# Designing a minibinder against an HK97 gp10 family phage protein

This site poses a mixed chemical problem: an exposed strand edge offers backbone hydrogen bonds, the neighbouring helices present hydrophobic side chains, and polar and charged groups line the rim. The target is an HK97 gp10 family phage protein from Bacillota, possibly a single domain of it.

Target sequence: MADGFDFSEMEEFTRQLMDLAVQRMPRESKKFLRDEGNKLKKDTKAKAKQKVKKDKGIYQKSIKRGKVYKFNGNQLSIRTYSNAPHAHLIEHGHRIIGKDGSEHGFKQGEHVFEDSVREFHDKFISDVEDFVDEMLEQGLR

Starting binder, 66 residues: QLSILILLLFKEDKKGKMSFVILIKVFEGDDEEEAEKAAKKAVKEAAEESDDEGEVRYYIFYFFFQ

Backbone model:
Amino acid sequence: MADGFDFSEMEEFTRQLMDLAVQRMPRESKKFLRDEGNKLKKDTKAKAKQKVKKDKGIYQKSIKRGKVYKFNGNQLSIRTYSNAPHAHLIEHGHRIIGKDGSEHGFKQGEHVFEDSVREFHDKFISDVEDFVDEMLEQGLR
Amino acid sequence: QLSILILLLFKEDKKGKMSFVILIKVFEGDDEEEAEKAAKKAVKEAAEESDDEGEVRYYIFYFFFQ
């Protein structure tokens, strides 16, 4: 149930507030996203290099950081991703199929992305706290 | 009252593309219930961005700033 507001009026008011807030911290927010995306990229590439050695670095090199983008007008975002076609097989594992189509076993997944994000967690929390403290110090209100 | 939501998402789409998404969203509210609503909405929107229903796991961090 609406909290005493017309749904259309509430949506427009909320959108206007979000647009104003995004305008107040665009430079610092974009920098934060770029820096964290780079850290995740670096950590994930290092994990990939450690765990996936026989492909001449193809998987490691496929790990990239995208550009900062806006989504739905009020959400600044960045991605760190792999565009390798075999990334999911490396992550989750795969069956080993012989020349005649017979299965010769299963190669366990390396969990490159999963381990990277788990290991990044504490660093990310610390970085977020530092970012918020910096914004408050600069008078973001 | 405005608050800032910062999320770190791990997303795998149906094409097998794996990604981390870090996002900053401003929302109206100043308590944990409103932050959870905003987080669920942001996750849903991020999942829809790829035009595929995929697996999304997320780490949610709420920071209230007034």
């Amino acid at each position: 149930m609406a909290d005493g507001f017309d749904f259309s009026e509430m949506e427009e008011f909320t959108r206007q507030l979000m647009d104003l807030a995004v305008q107040r911290m665009p430079r610092e927010s974009k920098k934060f996203l770029r820096d964290e995306g780079n850290k995740l990229k670096k950590d994930t590439k290092a994990k990939a290099k450690q765990k996936v050695k026989k492909d001449k670095g193809i998987y490691q090199k496929s790990i990239k950081r995208g550009k900062v983008y806006k989504f739905n007008g009020n959400q600044l975002s960045i991605r760190t991703y792999s565009n390798a076609p075999h990334a999911h097989l490396i992550e989750h594992g795969h069956r080993i199929i012989g020349k005649d189509g017979s299965e010769h076993g299963f190669k366990q997944g390396e969990h490159v992305f999963e381990d990277s994000v788990r290991e990044f967690h504490d660093k990310f929390i610390s970085d977020v706290e530092d970012f918020v403290d910096e914004m408050l110090e600069q008078g973001l209100r | 009252q405005l608050s800032i939501l910062i999320l770190l998402l791990f997303k795998e789409d149906k094409k097998g593309k794996m990604s981390f998404v870090i996002l900053i969203k401003v929302f109206e509210g100043d308590d944990e219930e409103e932050a959870e609503k905003a987080a669920k909405k942001a996750v849903k929107e991020a999942a829809e961005e790829s035009d595929d229903e995929g697996e999304v796991r997320y780490y949610i961090f709420y920071f209230f700033f007034q």

The binder's second strand pairs with the target's backbone at Leu76, Ile78, Thr80 and Ser82. Its first and third strands lie against the target's helices, and its helix reaches target Tyr69, Phe71 and Arg79. All structures and effects on binding come from computation, not measurement. Each trial modifies the incumbent, the best design so far.

## Trial 1: Val26 to Pro

What does proline do at binder position 26, in the second strand?

The design ranks higher and becomes the incumbent. Valine only grazes target Met18 and Asn74, whereas proline rests against Asn74, and binder Ile60 gains contact with target Phe124 and Ile125. Proline's ring may steady the local backbone.

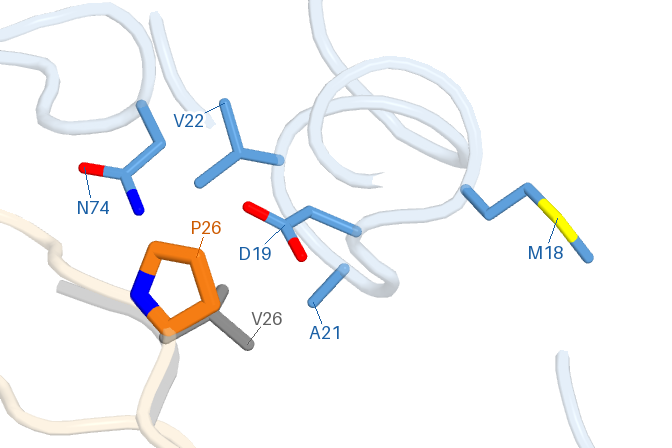
Val26 to Pro, with the old side chain gray, the new one orange, and target residues including Met18 and Asn74 blue. Only one of the repeated predictions is pictured each time, with dashes for its possible hydrogen bonds; only those that persist from model to model count as bonds in the text.

## Trial 2: Phe20 to Val, Ile22 to Ala, Leu23 to Phe

How does the second strand take these three substitutions?

Predicted affinity is far lower, with no reliable placement of the binder. In the incumbent, Phe20 meets target Leu40, Phe113 and Val117, Ile22 meets target Leu33, Ile78 and Phe124, and Leu23 lies on target Gln75 and Ser77. Shrinking the first two probably leaves hydrophobic space unfilled.

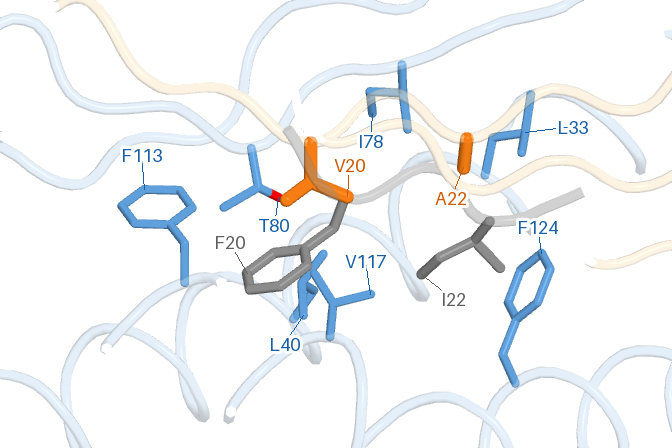
Phe20 to Val and Ile22 to Ala, among target Leu33, Leu40, Phe113 and Phe124.

## Trial 3: Glu45 to Asp, Arg57 to Lys, Phe64 to Gln

What follows from two charge-preserving substitutions and an amide replacing a ring?

The modelled interface deteriorates. Asp45 in the binder's helix still touches target Phe71, and third-strand Lys57 keeps the salt bridge to target Glu114. Gln64, however, loses phenylalanine's contact with target Val132, and binder Ile60 loses its packing. Reduced third-strand burial is a plausible cause.

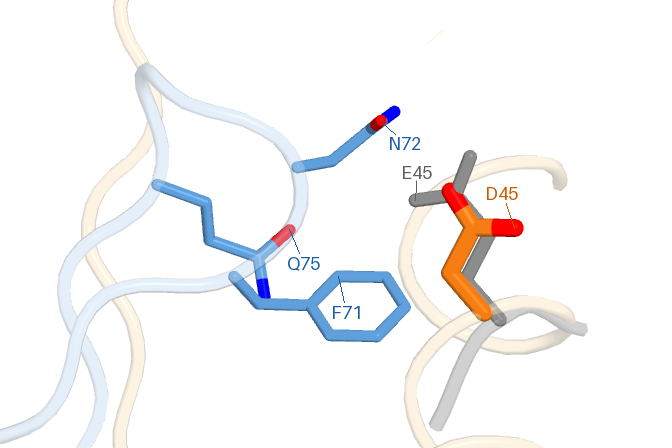
Glu45 to Asp, beside target Phe71, Asn72 and Gln75.

## Trial 4: Phe20 to Ser, Ile60 to Gln

How do polar residues fare at these second- and third-strand positions?

The variant ranks lower. Ser20 retains the backbone hydrogen bond to target Thr80 but none of the ring's packing, while Gln60 gives up isoleucine's contacts with target His121, Phe124 and Ile125. Either loss could contribute.

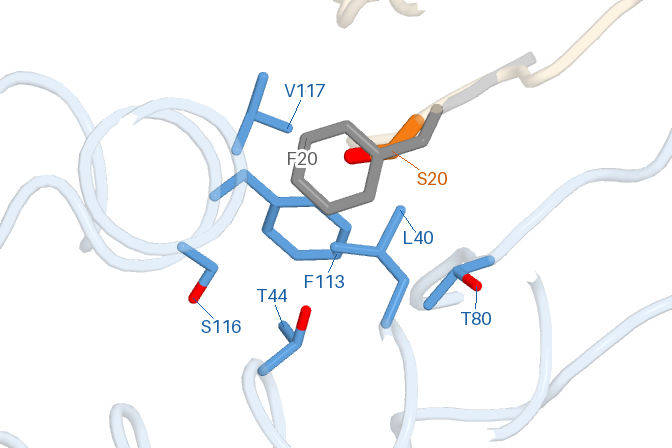
Phe20 to Ser, among target Leu40, Thr80, Phe113 and Val117.

## Trial 5: Leu8 to Asp, Ser19 to Asp

What happens when the first and second strands each receive an aspartate?

By the model, binding becomes far less likely, and no dependable complex emerges. Binder Leu8 normally sits against target Val117, Phe120 and Phe124, and Ser19 against target Tyr81. Burying a carboxylate in leucine's nonpolar surroundings is probably costly, though the two effects are not separated.

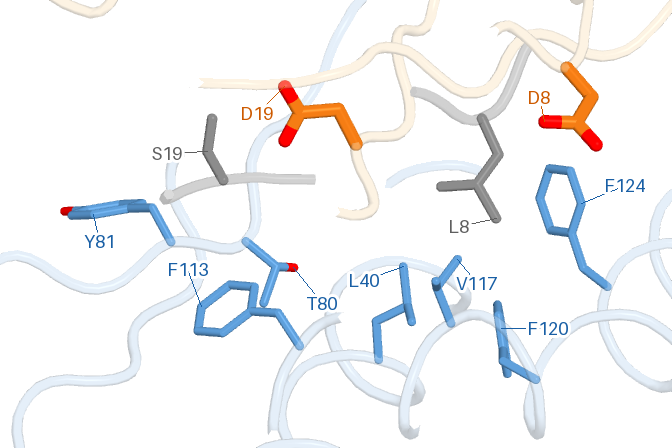
Ser19 to Asp and Leu8 to Asp, overlaid on the incumbent's pose near target Tyr81, Val117, Phe120 and Phe124.

## Trial 6: Glu45 to Lys, Glu49 to Ser

What comes of replacing these glutamates in the binder's helix?

The pair is predicted to be deleterious. Ser49 lacks glutamate's hydrogen bond to target Tyr69 and salt bridge to target Arg79. Lys45 leaves target Phe71 and merely brushes Asn72. Binder Lys17 also lies near Arg79 now, suggesting a poorer charge balance.

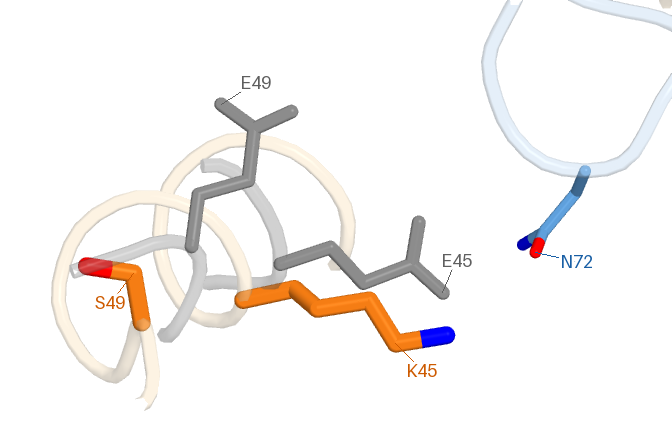
Glu49 to Ser and Glu45 to Lys near target Asn72, with the old binder overlaid on the new pose.

## Trial 7: Phe20 to Val, Glu49 to Val

How does valine serve at these strand and helix positions?

The design ranks far lower. Val20 still reaches target Leu40 and Val117 but no longer Phe113, and Val49 loses the polar links to target Tyr69 and Arg79. Since the design with the smaller Ser20 suffers less, size at position 20 alone seems insufficient to explain the drop.

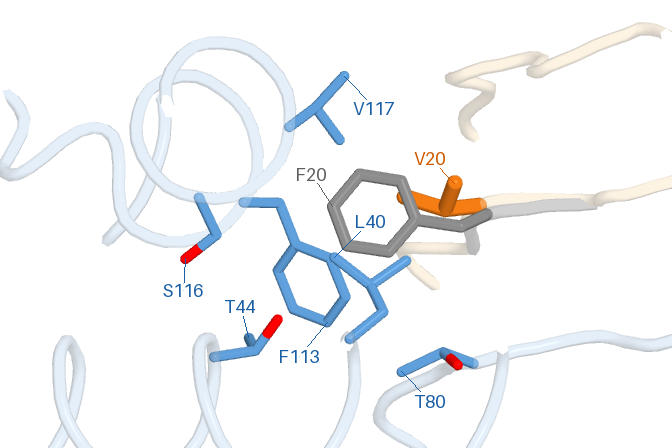
Phe20 to Val, among target Leu40, Phe113 and Val117.

## Trial 8: Glu12 to Leu

What is the effect of leucine at this first-strand position?

Predicted affinity falls sharply, and the model cannot place the binder with confidence. Binder Glu12 lies against target His92 and hydrogen-bonds to it. Leucine cannot form that bond, so this lone substitution suggests that a polar partner matters here.

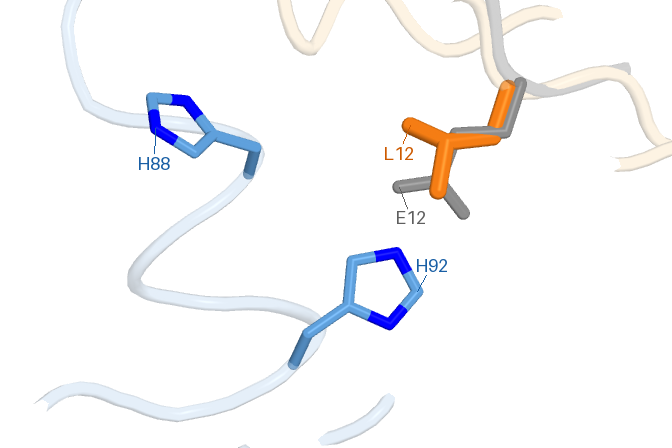
Glu12 to Leu, beside target His88 and His92.

## Trial 9: Ile6 to Tyr, Phe20 to Pro, Ile22 to Leu

How does the sheet respond to these changes in shape?

They are predicted to be strongly deleterious, leaving the bound arrangement uncertain. Binder positions 20 and 22 pair with the backbone of target Thr80 and Ile78, and proline, lacking an amide hydrogen, may disrupt that pairing. Tyrosine could also crowd target Val128 and Phe131, which binder Ile6 contacts.

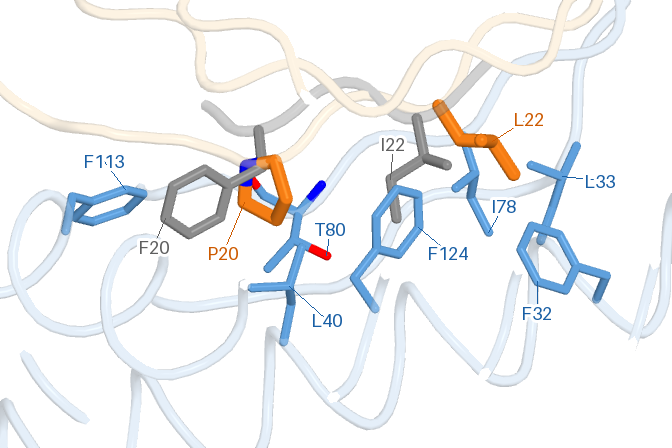
Phe20 to Pro and Ile22 to Leu, overlaid on the incumbent's pose near target Leu40, Ile78 and Thr80.

## Trial 10: Leu2 to Ile, Ser50 to Asp

What do a first-strand isomer swap and an acidic loop residue bring?

The modelled interface improves, and both are carried forward. Where Ser50 has no lasting contact, Asp50 forms a salt bridge with target Arg79. Ile2 settles against target Met18, whereas leucine only skims target Ala21. Charge pairing, packing or both may help.

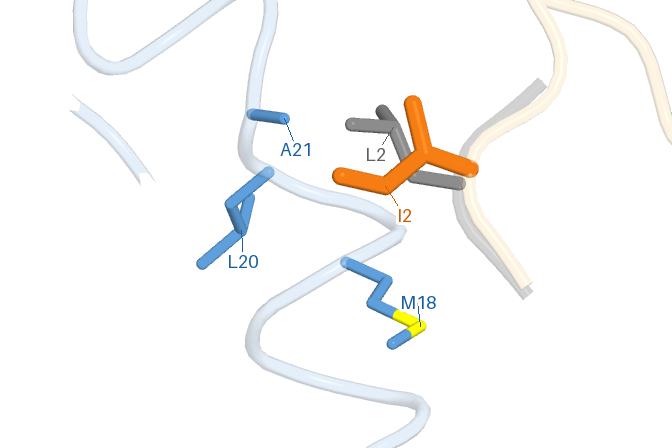
Leu2 to Ile, near target Met18, Leu20 and Ala21.

## Trial 11: Ile2 to Leu, Leu23 to Ala

What if position 2 reverts while position 23 shrinks?

The combination is predicted to be roughly neutral, so the incumbent stays. Leu2 trades target Met18 for Leu17 and Leu20, and Ala23 still touches target Gln75 and Ser77. Both positions appear tolerant, although opposing effects could cancel.

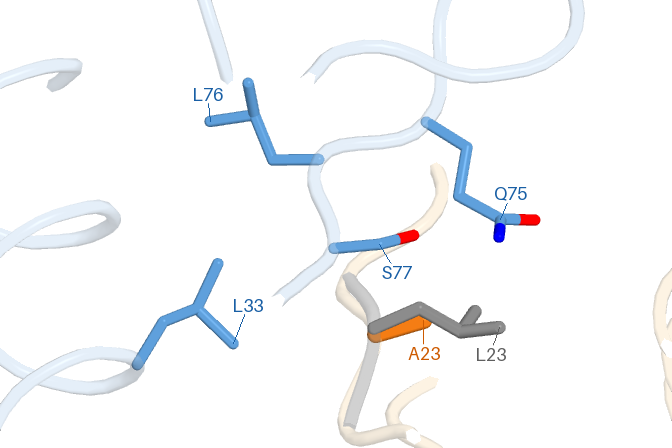
Leu23 to Ala, beside target Gln75, Leu76 and Ser77.

## Trial 12: Phe20 to Tyr, Ile60 to Thr, Gln66 to Leu

How do two hydroxyl groups and a terminal leucine affect the design?

Predicted affinity is higher, making this the incumbent. Tyr20 preserves the ring's packing and adds hydrogen bonds to target Thr44 and the backbone of Phe113. Thr60 loses target Ile125 but stays against His121 and Phe124, hydrogen-bonding to the histidine. Binder position 66 makes no stable contact either way, so the new bonds are the likeliest explanation.

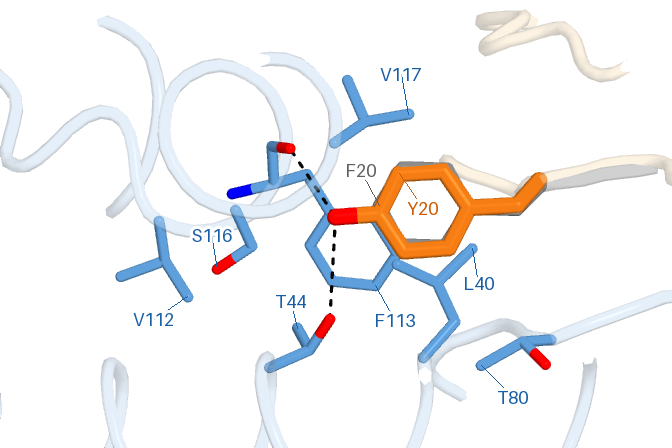
Phe20 to Tyr, among target Leu40, Thr44, Phe113 and Val117.

## Trial 13: Ile24 to Tyr, Lys25 to Asn

What do a ring and an amide do late in the second strand?

The variant ranks far lower, without a trustworthy pose. Binder Ile24 fits against target Ser29, Leu33 and Phe131 while pairing with the Leu76 backbone, and Lys25 rests on target Gln75. Tyrosine may fit isoleucine's space poorly, but asparagine could also contribute.

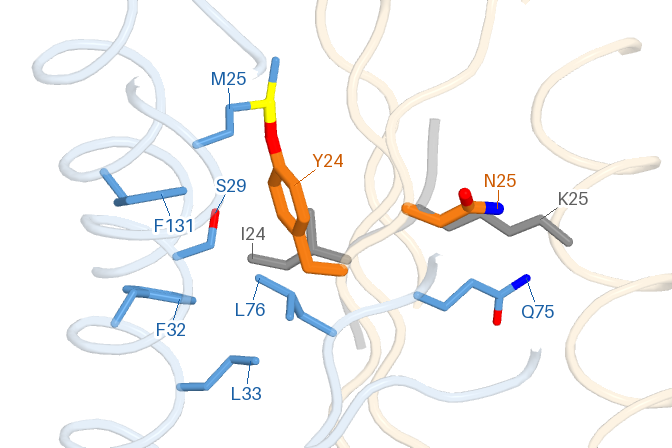
Ile24 to Tyr and Lys25 to Asn, near target Ser29, Leu33, Gln75 and Phe131.

## Trial 14: Ile24 to Thr, Lys25 to Asp, Glu45 to Arg

What results from a threonine combined with two charge reversals?

The modelled interface deteriorates greatly, and the binder shifts. None of the new residues holds a target contact: position 24 loses its packing and its backbone bond to target Leu76, and position 25 leaves target Gln75. Binder Glu45 has little contact to lose, which points tentatively to the strand substitutions.

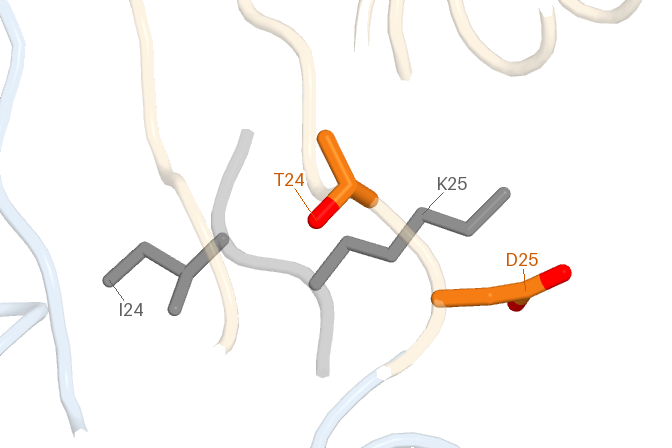
Ile24 to Thr and Lys25 to Asp, with the old binder overlaid on the new pose and no target residue near enough to draw.

## Trial 15: Glu12 to Phe, Tyr20 to Asn, Tyr62 to Phe

How does one substitution in each strand play out?

By the model, the design is less likely to bind. Phe12 touches target His92 without hydrogen-bonding. Asn20 keeps a bond to the backbone of target Phe113 but loses Thr44. Position 62 moves from target Val128, Glu129 and Val132 to Phe124 and Ile125. Lost hydrogen bonds may matter, but the contacts do not explain why this design suffers less than the Leu12 variant.

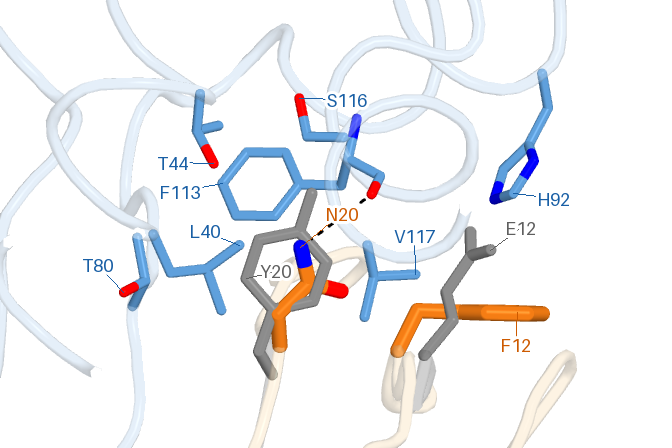
Tyr20 to Asn and Glu12 to Phe, near target Thr44, His92 and Phe113.

## Trial 16: Leu8 to Tyr

How does tyrosine compare with leucine in the first strand?

Predicted affinity is much lower, and no convincing complex is found. Binder Leu8 nestles among target Val117, Phe120 and Phe124. Together with the aspartate trial, this suggests a space suited to a nonpolar side chain of moderate size.

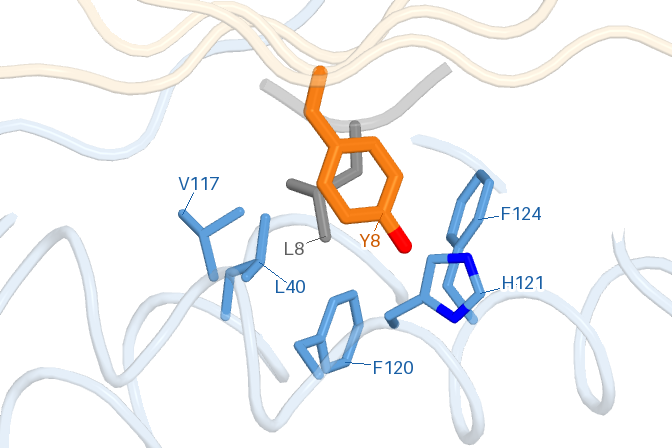
Leu8 to Tyr, among target Val117, Phe120 and Phe124.

## The resulting design

The best design comes from trial 12 and ranks far higher than the start. It carries Leu2 to Ile, Phe20 to Tyr, Val26 to Pro, Ser50 to Asp, Ile60 to Thr and Gln66 to Leu.

Final sequence: QISILILLLFKEDKKGKMSYVILIKPFEGDDEEEAEKAAKKAVKEAAEEDDDEGEVRYYTFYFFFL

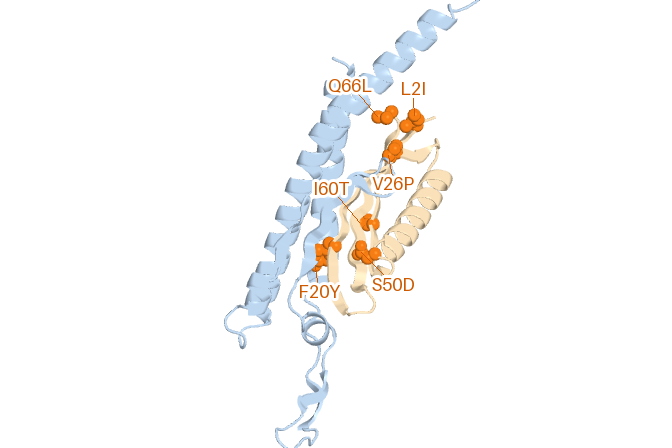
The final complex, with the target pale blue, the binder pale orange, and side chains that differ from the start as orange spheres.

## What this target wants

The predictions favor a binder strand paired with the target's edge through positions 18, 20, 22 and 24, with aliphatic side chains at 8, 22 and 24. Position 20 does best with an aromatic ring, particularly tyrosine, whose hydroxyl finds polar partners. Around this core, they favor Glu12 facing target His92, Glu49 and Asp50 facing target Arg79, Thr60 beside target His121, and proline at 26.

They disfavor charge or extra bulk at binder position 8, nonpolar residues at 12, small residues or proline at 20, polar replacements at 24, and loss of the acid at 49. Only positions 8, 12 and 26 are tested alone, so the other preferences are inferred from combinations and their modelled contacts.